Side-chain changes in a minibinder against a DUF488 domain-containing protein

The starting design was a 68-residue minibinder that laid two helices across a surface made mostly of loops on its target, a DUF488 domain-containing protein from Cyanophyceae.

Target sequence: MNKTSKDQYFILTFGYGNRVNYDTLLDYIKEFKIDFLIDVREKPRAWSRKWYGDQLEKFCHEQGIEYLSETTLGNVSGTSHWVSPDPKKAEQVLQDIAQKTQSKTVLLLCAEMDHHRCHRVEVAEKLQELIHLPIKHLE

Starting design: DIEEDEEEFKEDIINLLEIVKEKIEKILKNGKVSIEKLENIEDEVERFREYAIKVLKEIIEKLEEENQ

The target's Trp47 lay between the helices, surrounded by the binder's Asp12, Asn15 and Leu16 from the first and Glu44, Arg47, Phe48 and Tyr51 from the second. Along the first helix, Glu11, Glu22 and Lys26 formed salt bridges with the target's Arg49, Lys43 and Glu42, respectively. The second helix ran from the target's loop at Gly78 to Ser80, past Arg117 and Glu112, to Asn18 and Val20. All structures and binding effects described here were computed, and only experiments could confirm them.

Each round altered the parent sequence, meaning the best design up to that point. The first, Asn40→Ser, gave a predicted loss. Asn40 had rested against the target's Gly78, and with serine the binder could not be placed reliably. The shorter side chain may have fallen short of that loop.

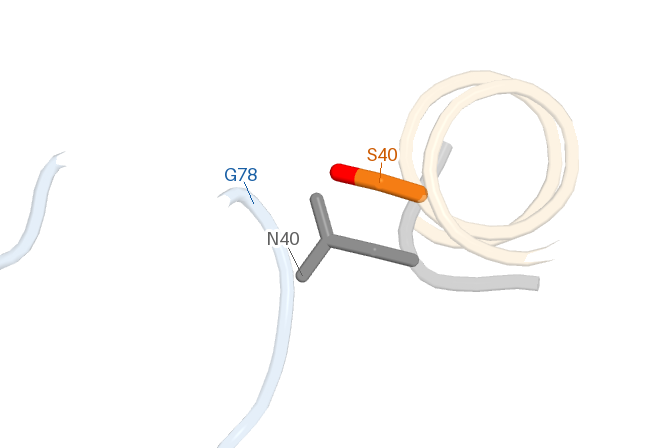
Asn40→Ser beside target Gly78, with the old side chain in gray, the new one in orange and target residues in blue. The close-ups each come from a single predicted structure, whose polar contacts are dashed; only those that persist from model to model count as bonds in the text.

In round two, Asp12→Glu was predicted to bind much more weakly. Asp12 had lain against the target's Trp47, whereas the variant had no dependable binding geometry. The change kept the charge and added only a methylene group, and the contacts did not explain so large an effect.

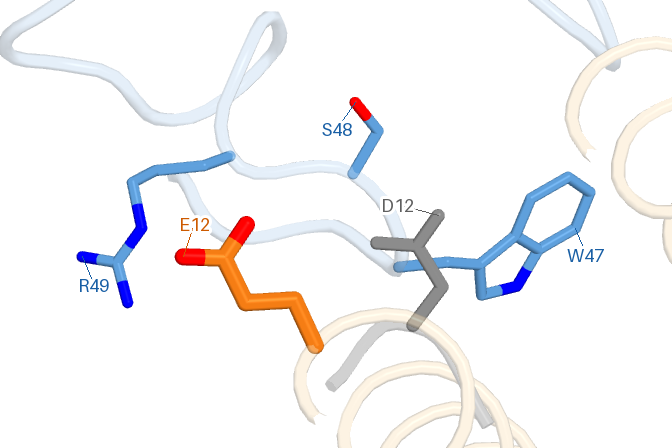
Asp12→Glu, overlaid on the parent's pose, near target Trp47, Ser48 and Arg49.

Round three, Glu36→Asp, was expected to reduce affinity. Glu36 had touched the target's Thr79 and hydrogen-bonded to Ser80, including its backbone. The variant's placement was uncertain, but since aspartate is also acidic, lost reach seemed the likely cause.

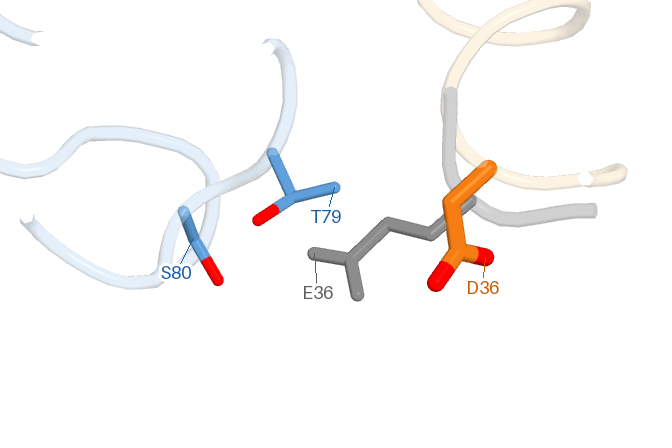
Glu36→Asp with target Thr79 and Ser80.

Tyr51→Val, in round four, brought a large predicted loss. The tyrosine had spanned the target's Asn18, Val20 and Trp47, and no convincing complex emerged without it. Valine is small and branches close to the backbone, so it probably could not cover the same surface.

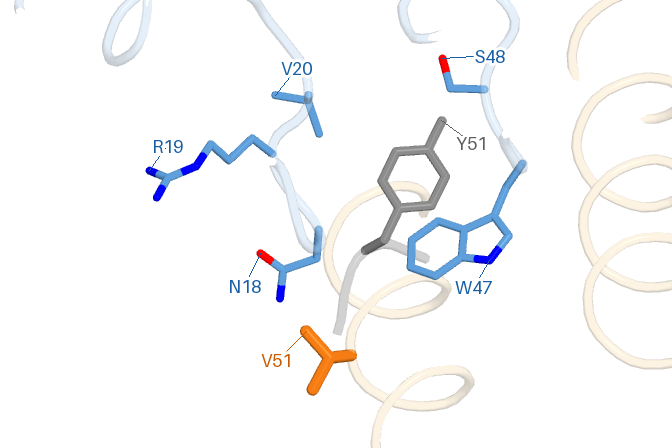
Tyr51→Val, overlaid on the parent's pose, among target Asn18, Val20 and Trp47.

With Arg47→Gln in round five, the binder was predicted to bind more tightly. The arginine had contacted the target's Trp47 and formed a salt bridge with Glu112. Glutamine stayed against Trp47 and made hydrogen bonds to Glu112 and the backbone of Met113, suggesting that a compact neutral amide suited this spot better than a long cation. The change entered the parent sequence.

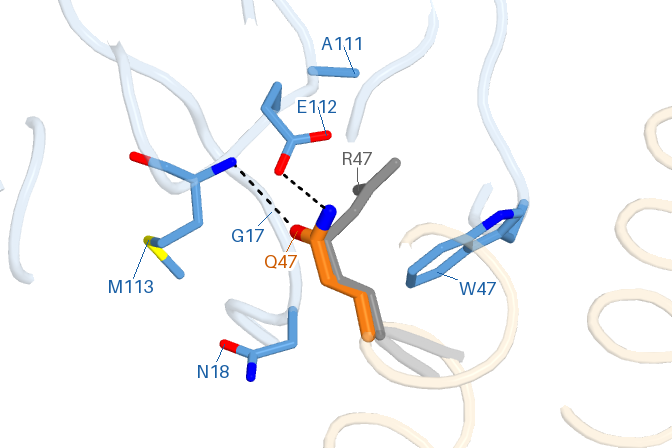
Binder Arg47→Gln with target Asn18, Trp47, Glu112 and Met113.

Round six repeated Asp12→Glu, now alongside Gln47, and was predicted to bind far worse. In this parent sequence Asp12 only grazed the target's Trp47 and Ser48. The variant again lacked a reliable placement, and such faint contacts offered no explanation.

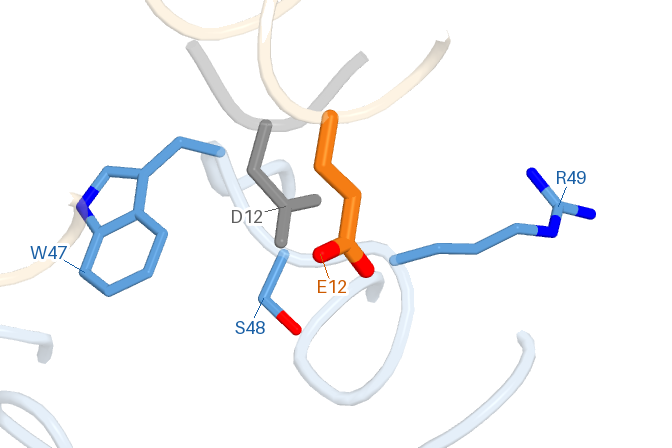
Asp12→Glu near target Trp47, Ser48 and Arg49.

Round seven combined Ile19→Met, Glu36→Leu and Tyr51→Ile, for a large predicted loss. Ile19 had just brushed the target's Trp47, Glu36 had engaged Thr79 and the Ser80 backbone, and Tyr51 had covered Asn18, Val20 and Trp47. How the variant sat was unclear. The valine result made removal of the tyrosine a suspect, although the three effects could not be separated.

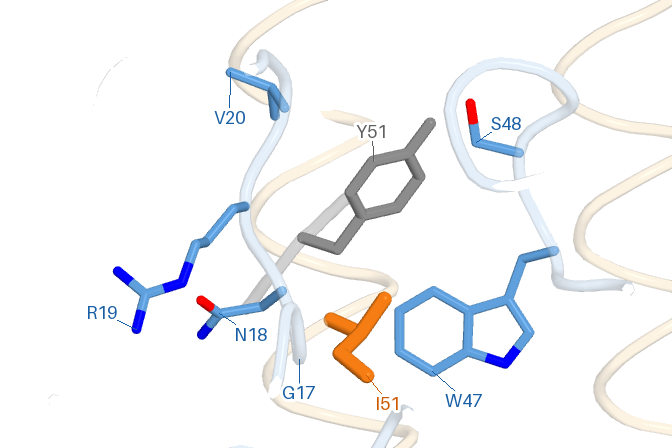
Tyr51→Ile, overlaid on the parent's pose, with target Asn18, Val20 and Trp47.

In round eight, Tyr51→Phe was expected to reduce affinity sharply. Phenylalanine retained the ring that had met the target's Asn18, Val20 and Trp47, yet gave no trustworthy complex. This pointed to a role for the hydroxyl, though no steady hydrogen bond from it to the target had been seen.

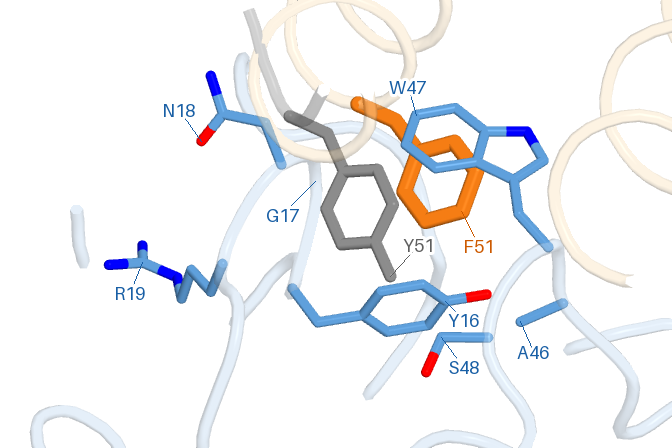
Tyr51→Phe, overlaid on the parent's pose, near target Asn18, Arg19 and Trp47.

Tyr51→Arg followed in round nine and was predicted to bind much more weakly. The tyrosine's contacts gave way to an uncertain arrangement. Arginine offers length and hydrogen-bond donors, but a flexible, charged chain was presumably a poor substitute for a ring against the target's Val20 and Trp47.

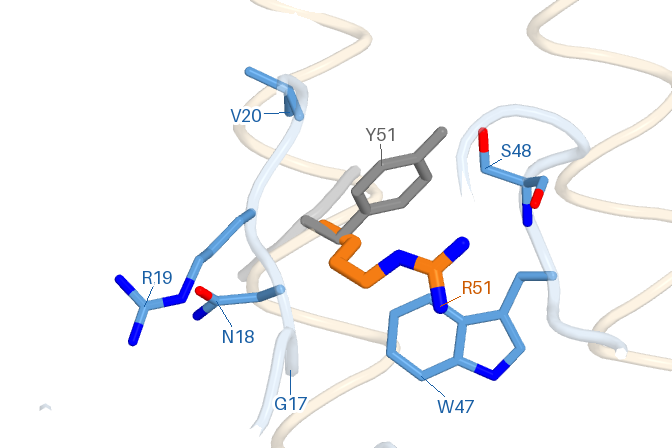
Tyr51→Arg, overlaid on the parent's pose, beside target Asn18, Arg19, Val20 and Trp47.

Round ten, Tyr51→Pro, produced a large predicted loss. This variant could not be positioned with confidence either. Proline removed the aromatic surface that had faced the target's Trp47 and, having no backbone amide hydrogen, may also have disturbed the second helix.

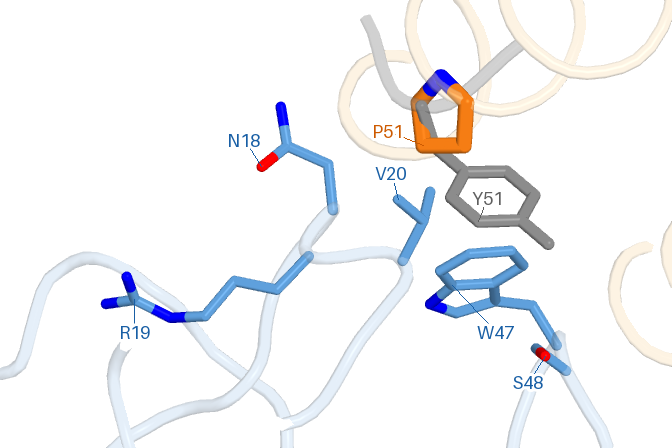
Tyr51→Pro with target Asn18, Val20 and Trp47.

Asp43→Asn, in round eleven, was expected to enhance affinity. The aspartate had formed a salt bridge with the target's Arg117. Asparagine still leaned on Arg117 and added a hydrogen bond to Glu112, plausibly because an amide can donate to a carboxylate that an acid would repel. Elsewhere, binder Lys37 reached target Thr79, binder Lys54 bonded to the Asn18 backbone, and binder Asn40 traded its packing against Gly78 for a hydrogen bond to that residue's backbone. The change was kept.

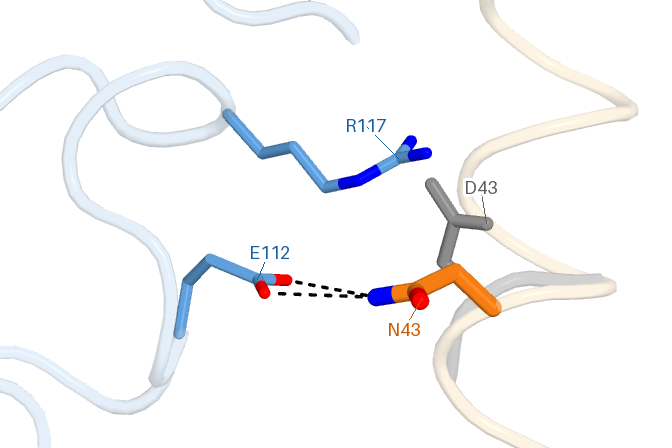
Asp43→Asn with target Glu112 and Arg117.

After Lys54→Asp in round twelve, the design was predicted to bind worse. The lysine had hydrogen-bonded to the target's Asn18 and lain along Val20, while aspartate made no lasting contact, probably being too short and unable to donate those bonds. Binder Tyr51 also lost touch with Asn18, although the backbone of binder Gln47 gained a hydrogen bond to it.

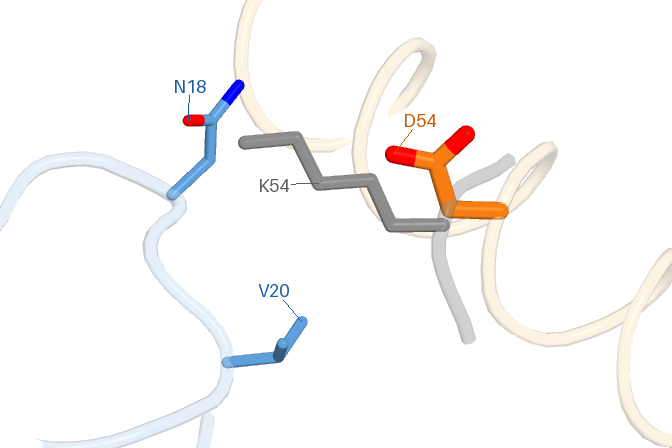
Lys54→Asp beside target Asn18 and Val20.

Round thirteen, Glu36→Lys, left predicted binding about the same. Lysine kept the contact with the target's Thr79 but gave up the hydrogen bonds to Ser80. Among neighbouring shifts, binder Gln47 engaged target Met113 and binder Asn43 lost its bond to Glu112. Set beside the aspartate result, this suggested that length mattered more here than charge. The parent sequence retained Glu36.

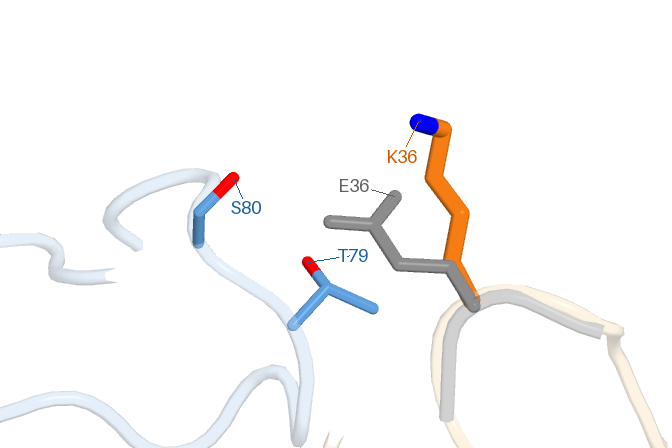
Glu36→Lys with target Thr79 and Ser80.

Glu22→Pro, Glu36→Trp and Lys37→Ile came together in round fourteen and were predicted to bind far worse. Glu22 had paired with the target's Lys43, Glu36 had held Thr79 and Ser80, and Lys37 had touched Thr79. No reliable complex was obtained. Proline within a helix or added bulk against the loop could have been responsible, but no change was tested alone.

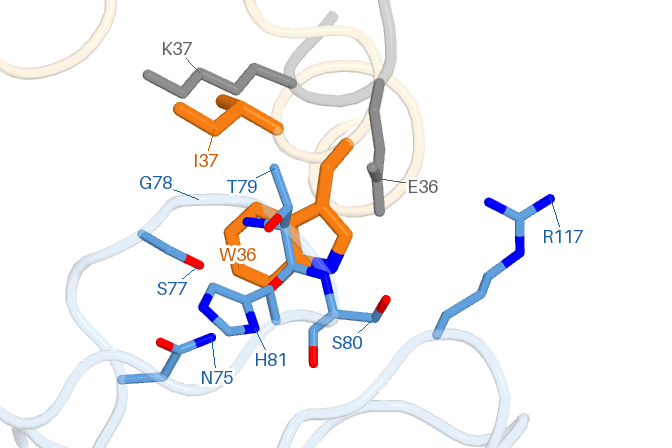
Glu36→Trp and Lys37→Ile, overlaid on the parent's pose, near target Gly78, Thr79 and Ser80.

In round fifteen, Glu36→Met made little difference to predicted affinity. Like lysine, methionine lay against the target's Thr79 without bonding to Ser80, and the surrounding contacts shifted in the same way. This supported the inference that a long, unbranched side chain was sufficient. The change was not carried forward.

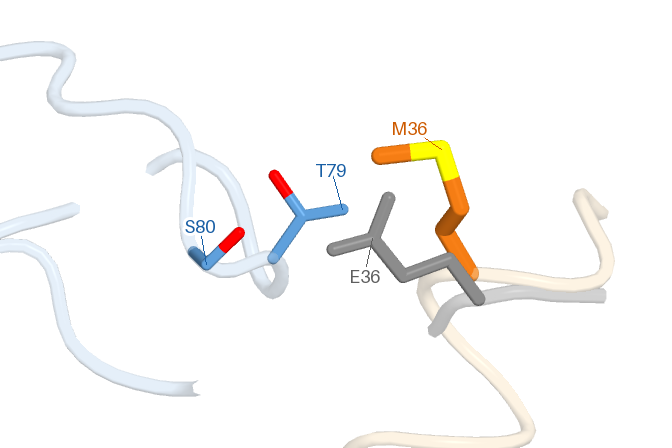
Glu36→Met with target Thr79 and Ser80.

Round sixteen, Glu46→Ile, yielded a predicted gain. Neither residue made steady contact with the target, and the only other difference was that binder Glu50 lost its hydrogen bond to target Asn18. The contacts therefore did not explain the result, which may have arisen within the binder itself. Ile46 joined the parent sequence.

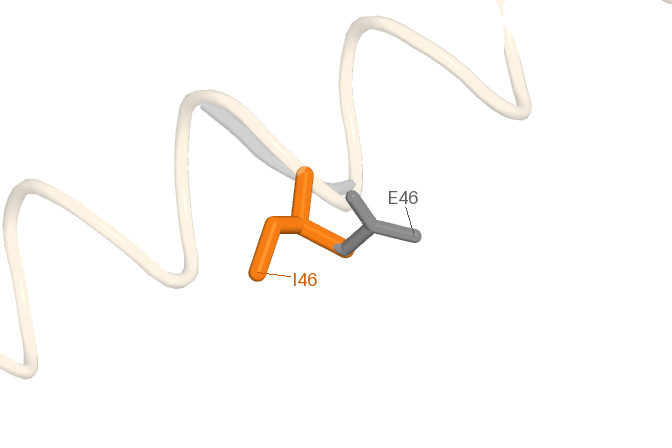
Glu46→Ile, with no target residue near enough to be drawn.

Round seventeen combined Asp12→Glu, Leu16→Phe and Lys26→Arg, and was predicted to bind better. Glu12 kept the aspartate's contact with the target's Trp47 and also pressed against Ser48 and hydrogen-bonded to it. Phe16 replaced leucine against Trp47, offering an aromatic surface to the indole. Arg26 preserved the salt bridge to target Glu42, though it came close to the like-charged Lys43. Binder Glu11 and Ile19 also settled against target Arg49 and Ala46, respectively, while binder Glu50 and Tyr51 eased away from Asn18 and Ser48.

All three changes were kept, and none could be credited individually. Since Asp12→Glu alone had twice given a large predicted loss, its effect apparently depended on its companions or on the changes adopted in between.

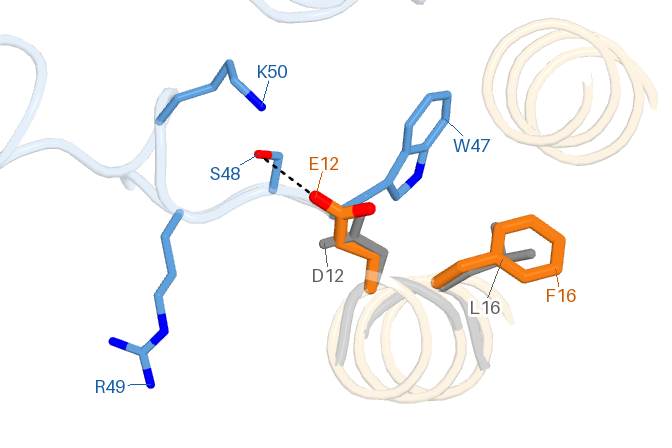
Asp12→Glu and Leu16→Phe with target Trp47, Ser48, Arg49 and Lys50.

Glu12→Trp, in round eighteen, was expected to reduce affinity greatly. Tryptophan touched the target's Val20 as well as Trp47 and Ser48, but lacked the hydrogen bond to Ser48. Meanwhile binder Tyr51 came away from Asn18 and Trp47, and binder Lys54 lost its bond to the Asn18 backbone. The bulky ring seemed to have won its contacts by crowding out the tyrosine.

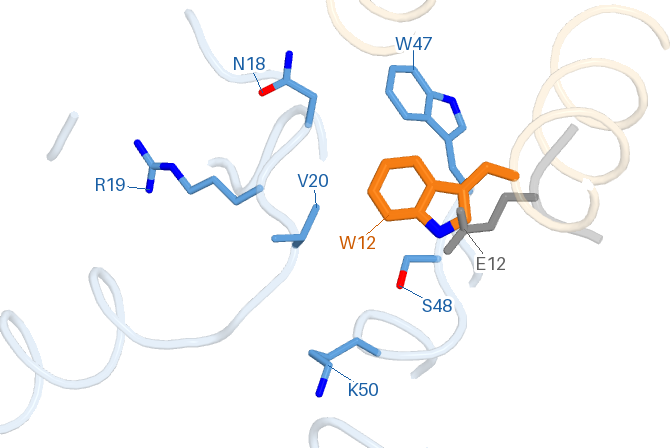
Glu12→Trp among target Asn18, Val20, Trp47 and Ser48.

The best design was thus the one from round seventeen, carrying Asp12→Glu, Leu16→Phe, Lys26→Arg, Asp43→Asn, Glu46→Ile and Arg47→Gln. It was predicted to bind far more tightly than the starting design, and its interface was modelled with confidence.

Final design: DIEEDEEEFKEEIINFLEIVKEKIERILKNGKVSIEKLENIENEVIQFREYAIKVLKEIIEKLEEENQ

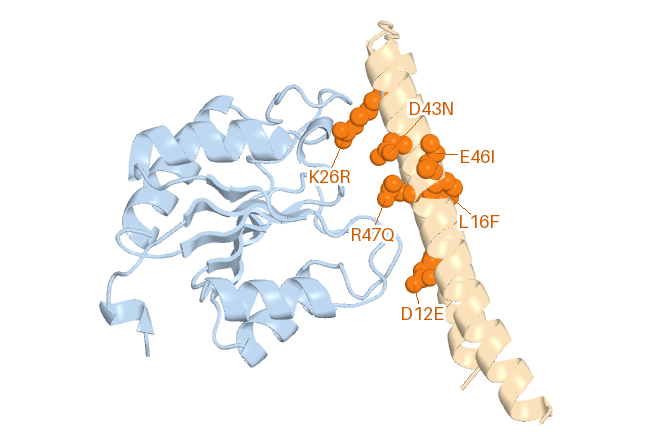
The final complex, with the target in pale blue, the binder in pale orange and side chains that differ from the start as orange spheres.

Overall, the predictions favored a binder that enclosed the target's Trp47 using positions 12, 15, 16, 44, 47, 48 and 51. Tyrosine was strongly preferred at 51, even over phenylalanine, with Lys54 helping to hold the target's Asn18 and Val20. Near target Glu112, neutral amides at binder positions 43 and 47 did better than the original charged residues. The target's Gly78 to Ser80 loop was suited by asparagine at 40 and a long side chain, charged or not, at 36. Glu12, Phe16 and Arg26 were favored as a set, on a first helix that kept its salt bridges, and Ile46 was favored without a steady target contact. The predictions argued against shortening the side chains at 36 or 40, putting aspartate at 54 or tryptophan at 12, and replacing or displacing Tyr51.